Designing a minibinder against a Chitinophaga 2'-5' RNA ligase

The target is a 2'-5' RNA ligase from Chitinophaga, or possibly one domain of it.

Target sequence: MSTAQLSLFGTDAIPAARSRCDYFILISPPQKIIAKVAAKKRSLNKTVPAGDENLRSIAHISLYRMLVPENDDLVLLKLRRALAHLYRFTVRLNGAELFMHGRSKVSLVLKIENPEPVRMIHAFIAREFRTSKSITPHLTIARNIPSRYAEKIRLQDFQLYDEFLCEKITVLKKTDGQEYFSVLLDIPLRQY

The 64-residue binder starts as: VRKLTQDETLDLIAVLAEKSGGIPEQELFLRIMRALGYSDNDEDAYENGNLTLEEIEAAYAKIQ

Structure prediction before any mutation:
Amino acid sequence: MSTAQLSLFGTDAIPAARSRCDYFILISPPQKIIAKVAAKKRSLNKTVPAGDENLRSIAHISLYRMLVPENDDLVLLKLRRALAHLYRFTVRLNGAELFMHGRSKVSLVLKIENPEPVRMIHAFIAREFRTSKSITPHLTIARNIPSRYAEKIRLQDFQLYDEFLCEKITVLKKTDGQEYFSVLLDIPLRQY
Amino acid sequence: VRKLTQDETLDLIAVLAEKSGGIPEQELFLRIMRALGYSDNDEDAYENGNLTLEEIEAAYAKIQ
């Protein structure tokens, strides 16, 4: 029975781990949106135990994330190439919804009315890093909420209808042992 | 059963990627995380990428 776990790797020891950096590529909204989302994070925390991680998280729209051996020059070269011909665009936030993750967790998110420019940026980045998964663009208010709290979340209280110009793509980096991401670079999108 | 670190998890997935005809390591990782029920969001996959050996083996078997 338990030998199934050993058959893929045999009895060999796990290979020596290679150290990796966490590169996180995202859209940073302007401060006015960050402040509005932070207020919603605090309001949610009064109702459900969303955790300190959700309170500390700064509003963003995730584009891509990878754990790879540290090589900032190569990562930035590929990102600049992926983004070289992409233009700034308006992001339109269109209210809140819950994303269900299997049967145990939910995320409270802001919907993006016009997701296709975001999907296109993701697709160009994913192509450079040879991954094929598509995304559902969103701006997270809180993640990893136990699903038993979903009925306590009144979506009406979390609606946000607003917009902002996406002028740049932010690259965050976290090395092994660091607690927080730091900004590695902002890559500007083209003007018309 | 012990949760591996993220580096240990990716090192084992790299071994499987090589055995699977050289599929990119990151592509196989994301397929494994999808098979385990994590979202399409890479943020979710990487924040939960501390897997057990059993989880890796079961997910890999499903995607073969």

The site spans the target's N-terminal helix and the loop running to R20, the strand from S62 to V68, and loops around H101 and from R130 to N144. All structures and effects on binding described here come from computer prediction, not from experiment. Every mutation is in the binder, and each design is compared with the parent sequence, meaning the best design so far.

What does E47Y/E54D do to the starting design? The pair is predicted to be severely damaging. In the parent, binder E47 in helix 3 forms salt bridges with target R65 and R143, while E54 in helix 4 hydrogen-bonds to target Q5. Tyrosine removes a charge and aspartate shortens the reach, but the model finds no reliable complex, and neither mutation can be blamed individually.

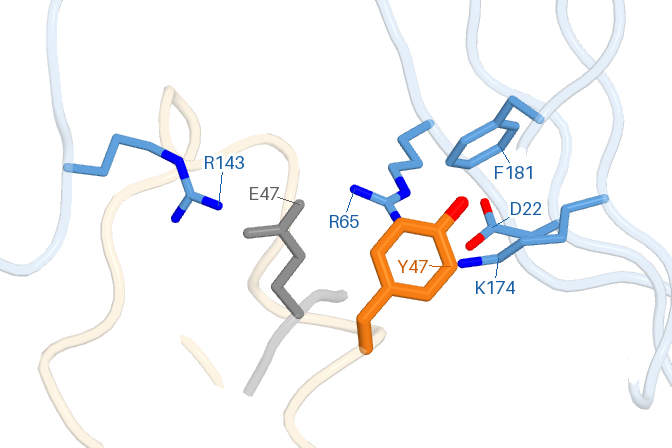
E47Y overlaid on the parent pose near target R65 and R143, with the old side chain gray, the new one orange and target residues blue. In every panel, a dashed line is a polar contact in that particular model; the text goes by what most predictions agree on, which may be fewer bonds.

How does D11Y, in helix 1, fare? Heavy damage is predicted, with no dependable binding pose. Binder D11 rests on target A17, hydrogen-bonds to the R18 backbone and pairs with the charges of R18 and R20. A large neutral ring is probably a poor substitute for a small acid beside these arginines.

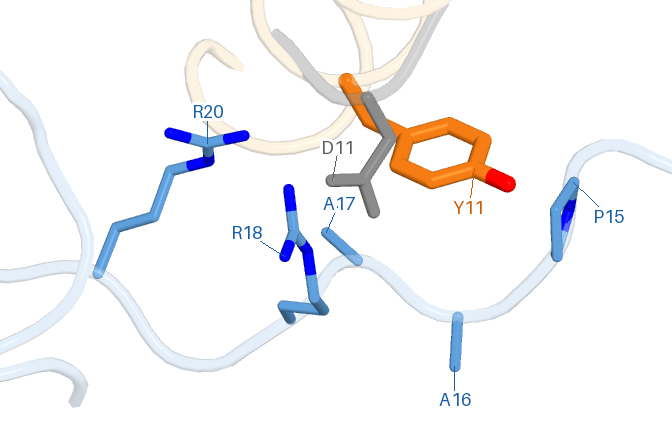
D11Y with target A17, R18 and R20.

What happens with Q26E in helix 2? It is predicted to be tolerated, with essentially no change, so the parent stays. Glutamate keeps the hydrogen bond to target Y64 and the packing on T131, but no longer packs against Y64 or M66. Its similar size and ability to accept a hydrogen bond may be enough here.

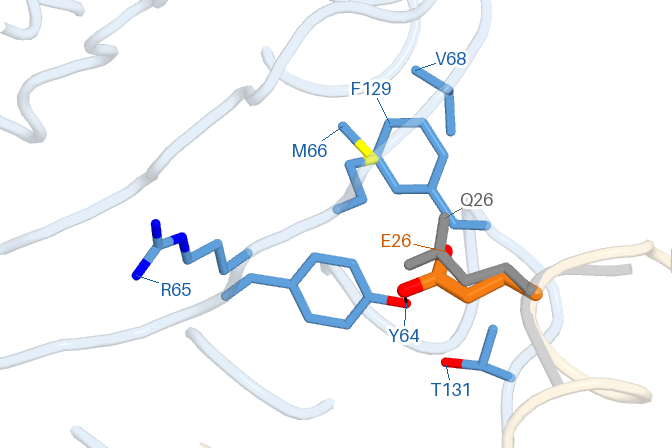
Q26E with target Y64, M66 and T131.

What follows from L10F in helix 1? This mutation is predicted to be advantageous and joins the parent sequence. Like leucine, phenylalanine lies against target R20 and L67, and its broader face may cover them better. Elsewhere, binder Y46 gains a hydrogen bond to the target R65 backbone, while binder D7 loses its salt bridge to target R20.

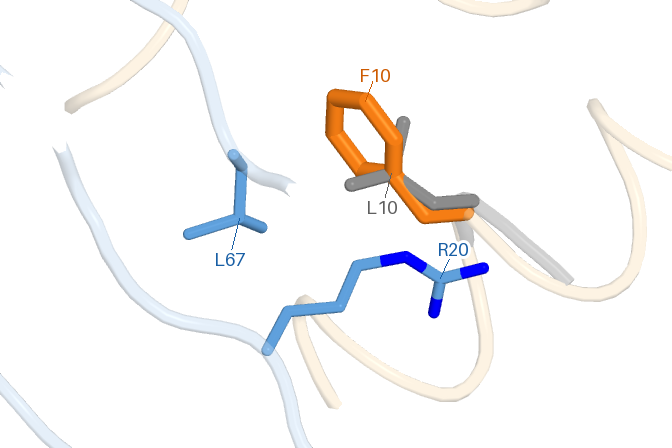
L10F with target R20 and L67.

How does S39Q/N41D, in the loop before helix 3, compare? The pair is predicted to be advantageous, and both mutations are kept. Binder S39 hydrogen-bonds to target H101, whereas Q39 only grazes K133 and S134. At binder position 41, glancing contacts give way to packing and a hydrogen bond with target H138. Binder D40 also shifts from target K133 to F99 and a backbone hydrogen bond with T136. The loop may be better seated, though neither mutation can take sole credit.

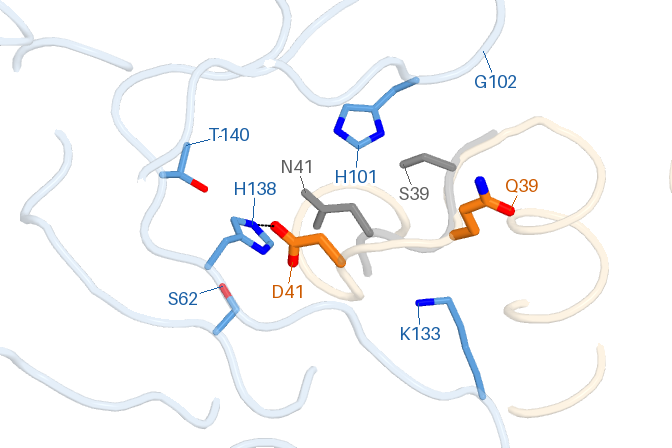
S39Q/N41D with target H101, K133 and H138.

What is the effect of Q39L in the same loop? The prediction is that it is damaging, so glutamine stays. Leucine packs on target F99 and H101, more contact than glutamine makes. However, binder D40 loses target F99 and its backbone bond with T136, returning to K133. The new hydrophobic contact may come at the expense of the loop's placement.

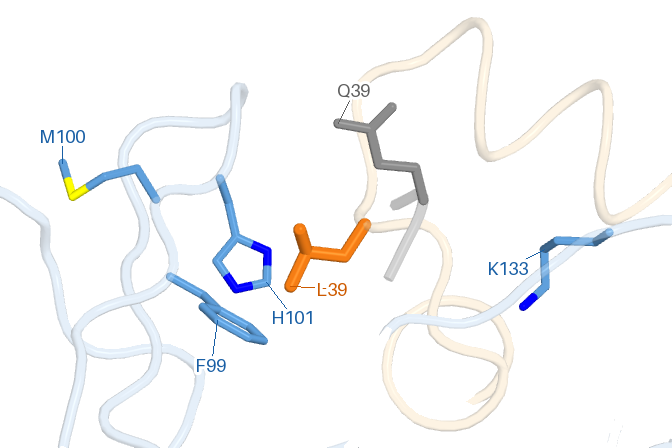
Q39L with target F99, H101 and K133.

Where does D11E/K19Y, in helix 1, leave the design? Together these mutations are predicted to be damaging, and they are dropped. Binder D11 has a salt bridge with target R20, whereas E11 merely packs on A17. Y19 trades the lysine's faint contact with target L8 and F9 for packing on M1. Binder E25 also loses its salt bridge to target R18, and binder D40 its hold on target F99 and T136. The lost charge pairs could explain the result, but the mutations' effects cannot be separated.

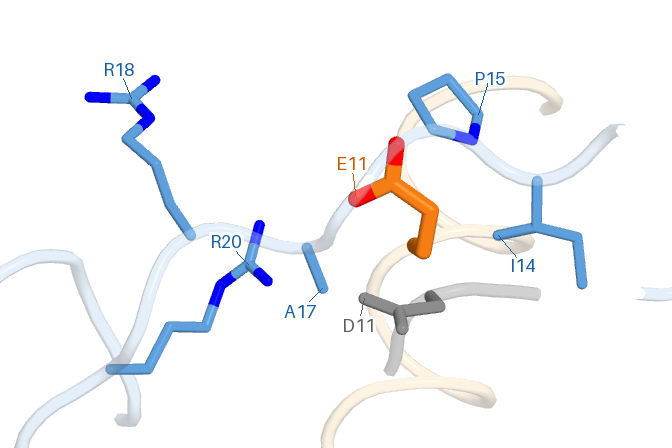
D11E with target A17, R18 and R20.

What about D42I in helix 3? An advantageous effect is predicted, and I42 enters the parent sequence. The aspartate only skims its neighbors, among them target L63, Y64 and I135, while isoleucine packs against Y64 and I135. A compact hydrophobic side chain plausibly suits this partly nonpolar recess better than a charge does.

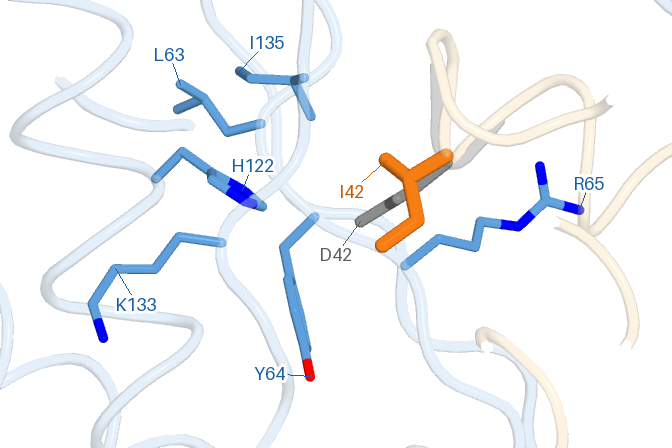
D42I with target L63, Y64 and I135.

How does the design respond to E47I in helix 3? The mutation is predicted to be strongly damaging and is not adopted. Binder E47 forms a salt bridge with target R65, which isoleucine cannot do. That loss may matter in this parent, but the variant gives no trustworthy pose from which to judge.

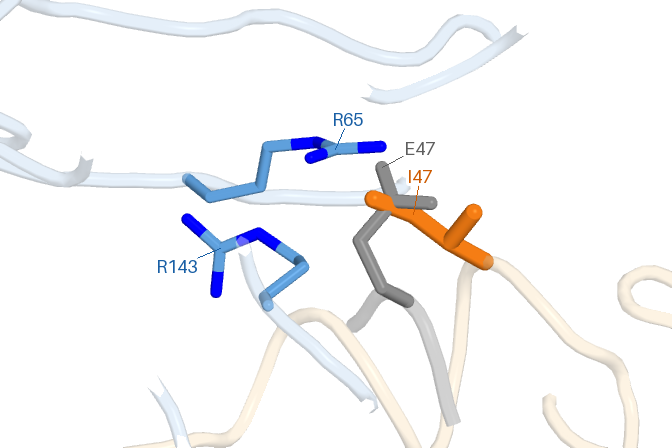
E47I overlaid on the parent pose beside target R65 and R143.

What comes of Q6E in helix 1? It is predicted to be very damaging, leaving the binder without a credible placement. Binder Q6 packs against target L67. A charge beside that leucine may be costly, although this modest contact does not readily explain so large an effect.

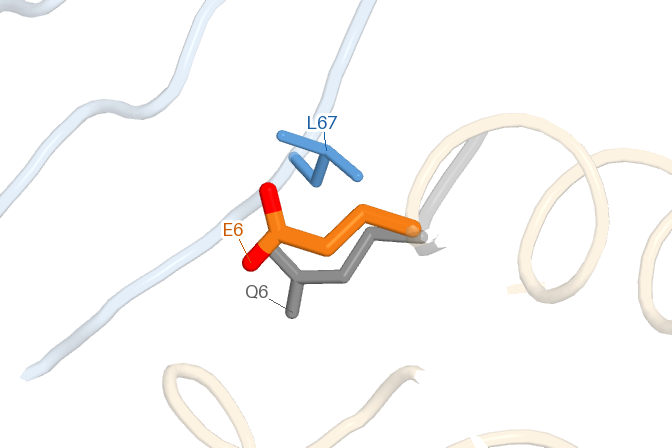
Q6E overlaid on the parent pose beside target L67.

What does Y38F do in the loop before helix 3? It is predicted to be tolerated, making no real difference, and the parent is retained. Binder Y38 leans on target H101, whereas phenylalanine finds no consistent partner, and binder D41 loses its packing on that histidine too. These contacts appear dispensable.

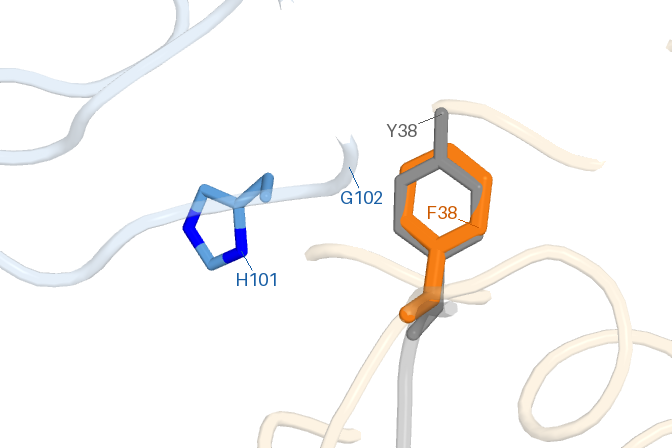
Y38F with target H101 and G102.

How does D7N/E47I, spanning helices 1 and 3, perform? The combination is predicted to be advantageous, and both mutations are carried forward. Binder D7 sits near the like charge of target D176. Asparagine hydrogen-bonds to it instead, keeps its backbone bond to target R20 and packs on that arginine. Binder I47 gives up the salt bridge to target R65 and packs on R143.

Because E47I alone fares so badly in the same parent, D7N accounts for the reversal, probably by replacing repulsion with a hydrogen bond. The salt bridge at position 47 is therefore not essential in the model, though whether isoleucine itself helps is unknown.

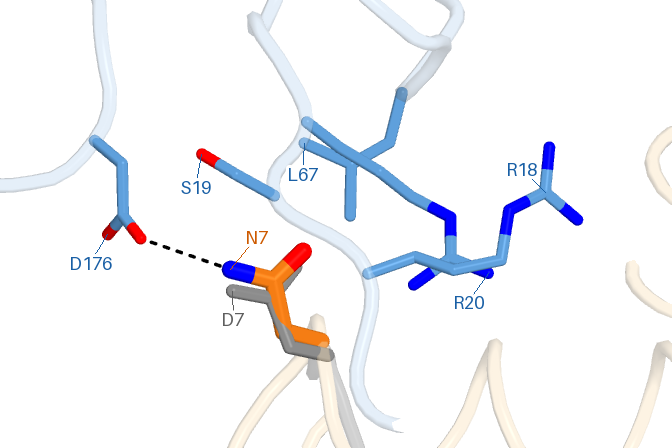
D7N with target R20 and D176.

What results from the loop mutation D40E? The model predicts that it is tolerated, with no clear gain, so D40 remains. Both acids pack on target T136 and hydrogen-bond to it, including backbone to backbone, and glutamate also reaches target F99. An attachment made partly through the main chain may be fairly indifferent to side-chain length.

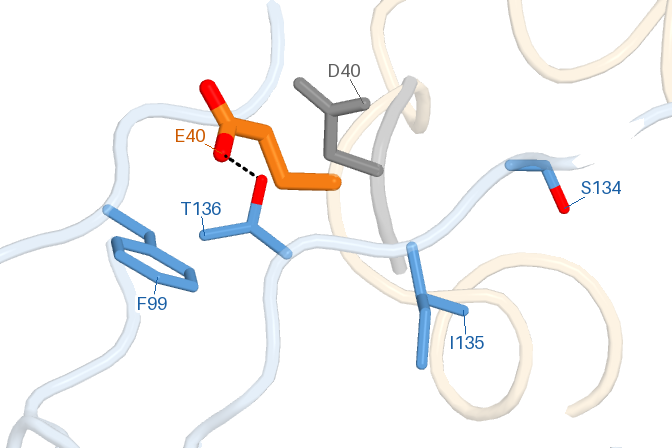
D40E with target F99 and T136.

How does I42F in helix 3 turn out? Severe damage is predicted, and no convincing complex emerges. Binder I42 nestles against target Y64, R65 and I135. Since isoleucine outperforms both aspartate and phenylalanine, the recess seems to favor a nonpolar group of limited size, with the ring probably too bulky.

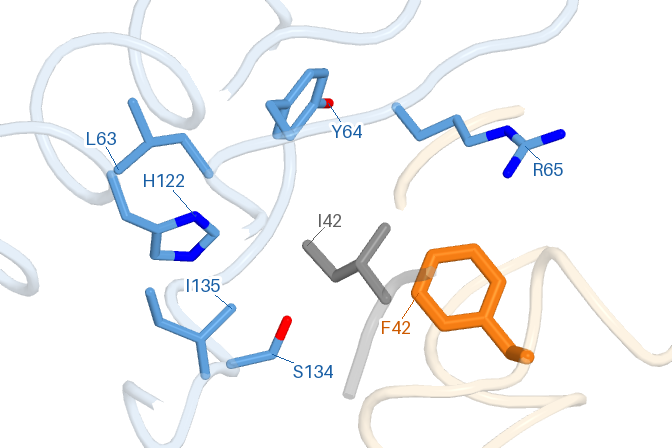
I42F overlaid on the parent pose among target Y64, R65 and I135.

What is the outcome of Q26F/E43W, in helices 2 and 3? This pair is predicted to be highly damaging, and its pose is unresolved. In the parent, binder Q26 hydrogen-bonds to the target L67 backbone and touches V68. Binder E43 packs on target F24, hydrogen-bonds to H60 and S62, and forms a salt bridge with R143. Losing that network is a plausible cause, but both positions gain bulk at once, so the blame is uncertain.

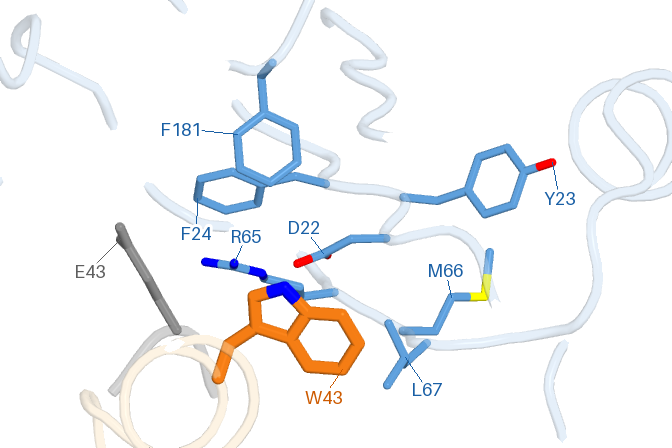
E43W overlaid on the parent pose near target F24, R65 and L67.

What does the loop mutation D41I bring? It is predicted to be seriously damaging, with no well-defined bound position. Binder D41 packs on target H101 and H138, hydrogen-bonds to H138 and pairs with the charge of R143. Isoleucine can make neither polar interaction, which suggests that this spot needs a polar group even though neighboring position 42 favors isoleucine.

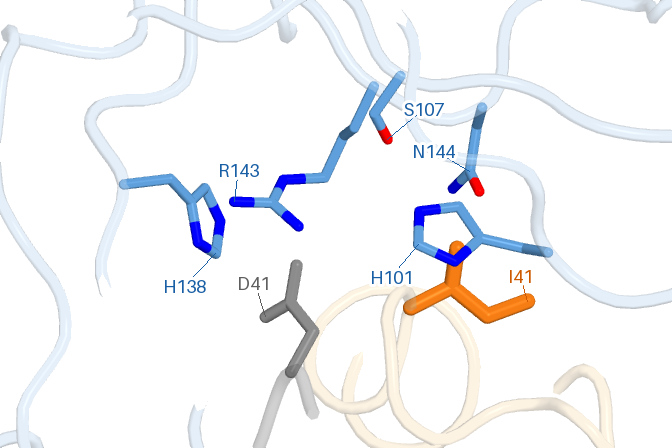
D41I overlaid on the parent pose near target H101, H138 and R143.

How does E57A in helix 4 affect the design? Alanine is predicted to be advantageous and is kept. Binder E57 packs on target L8, while A57 touches both L8 and F9. A small, uncharged, helix-friendly residue may let these hydrophobic side chains settle closer. Elsewhere, binder F10, D11 and K19 gain contacts with target R20, A16 and T11 respectively, and binder Q26 loses its contacts.

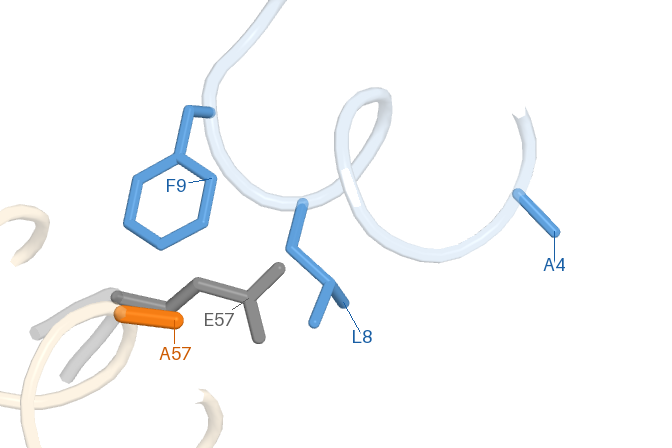
E57A with target L8 and F9.

The best design overall carries D7N/L10F/S39Q/N41D/D42I/E47I/E57A. It is predicted to be far better than the starting design, with a confidently modelled interface.

Final sequence: VRKLTQNETFDLIAVLAEKSGGIPEQELFLRIMRALGYQDDIEDAYINGNLTLEEIAAAYAKIQ

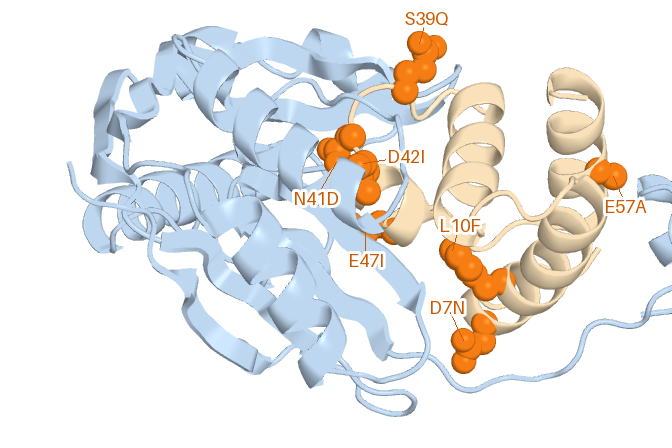
The final complex, with the target pale blue, the binder pale orange and side chains that differ from the start shown as orange spheres.

For this target, the predictions favor acids where the binder meets certain basic and polar residues. Binder D11 pairs with target R20, while binder D41, E43 and D44 gather around target R143, with D41 also bonding to target H138 and E43 to H60 and S62. Of these, D11 and D41 have the clearest support from single mutations. Near target D176, a neutral hydrogen-bonding residue such as binder N7 is preferred to an acid.

The nonpolar patches favor side chains of matching size: binder F10 on target R20 and L67, binder I42 against target Y64 and I135, and binder A57 by target L8 and F9. Binder Y46 lies along target R65 to L67, and the backbone of binder residue 40 fastens to target T136. Positions 26, 38 and 40 accept conservative changes, while position 47 depends on the rest of the sequence.

The predictions argue against an aromatic ring at binder positions 11 or 42, leucine at 39, isoleucine at 41 and glutamate at 6, and against the pairs E47Y/E54D, D11E/K19Y and Q26F/E43W. They favor added hydrophobic contact only where it fits and leaves the main polar interactions in place.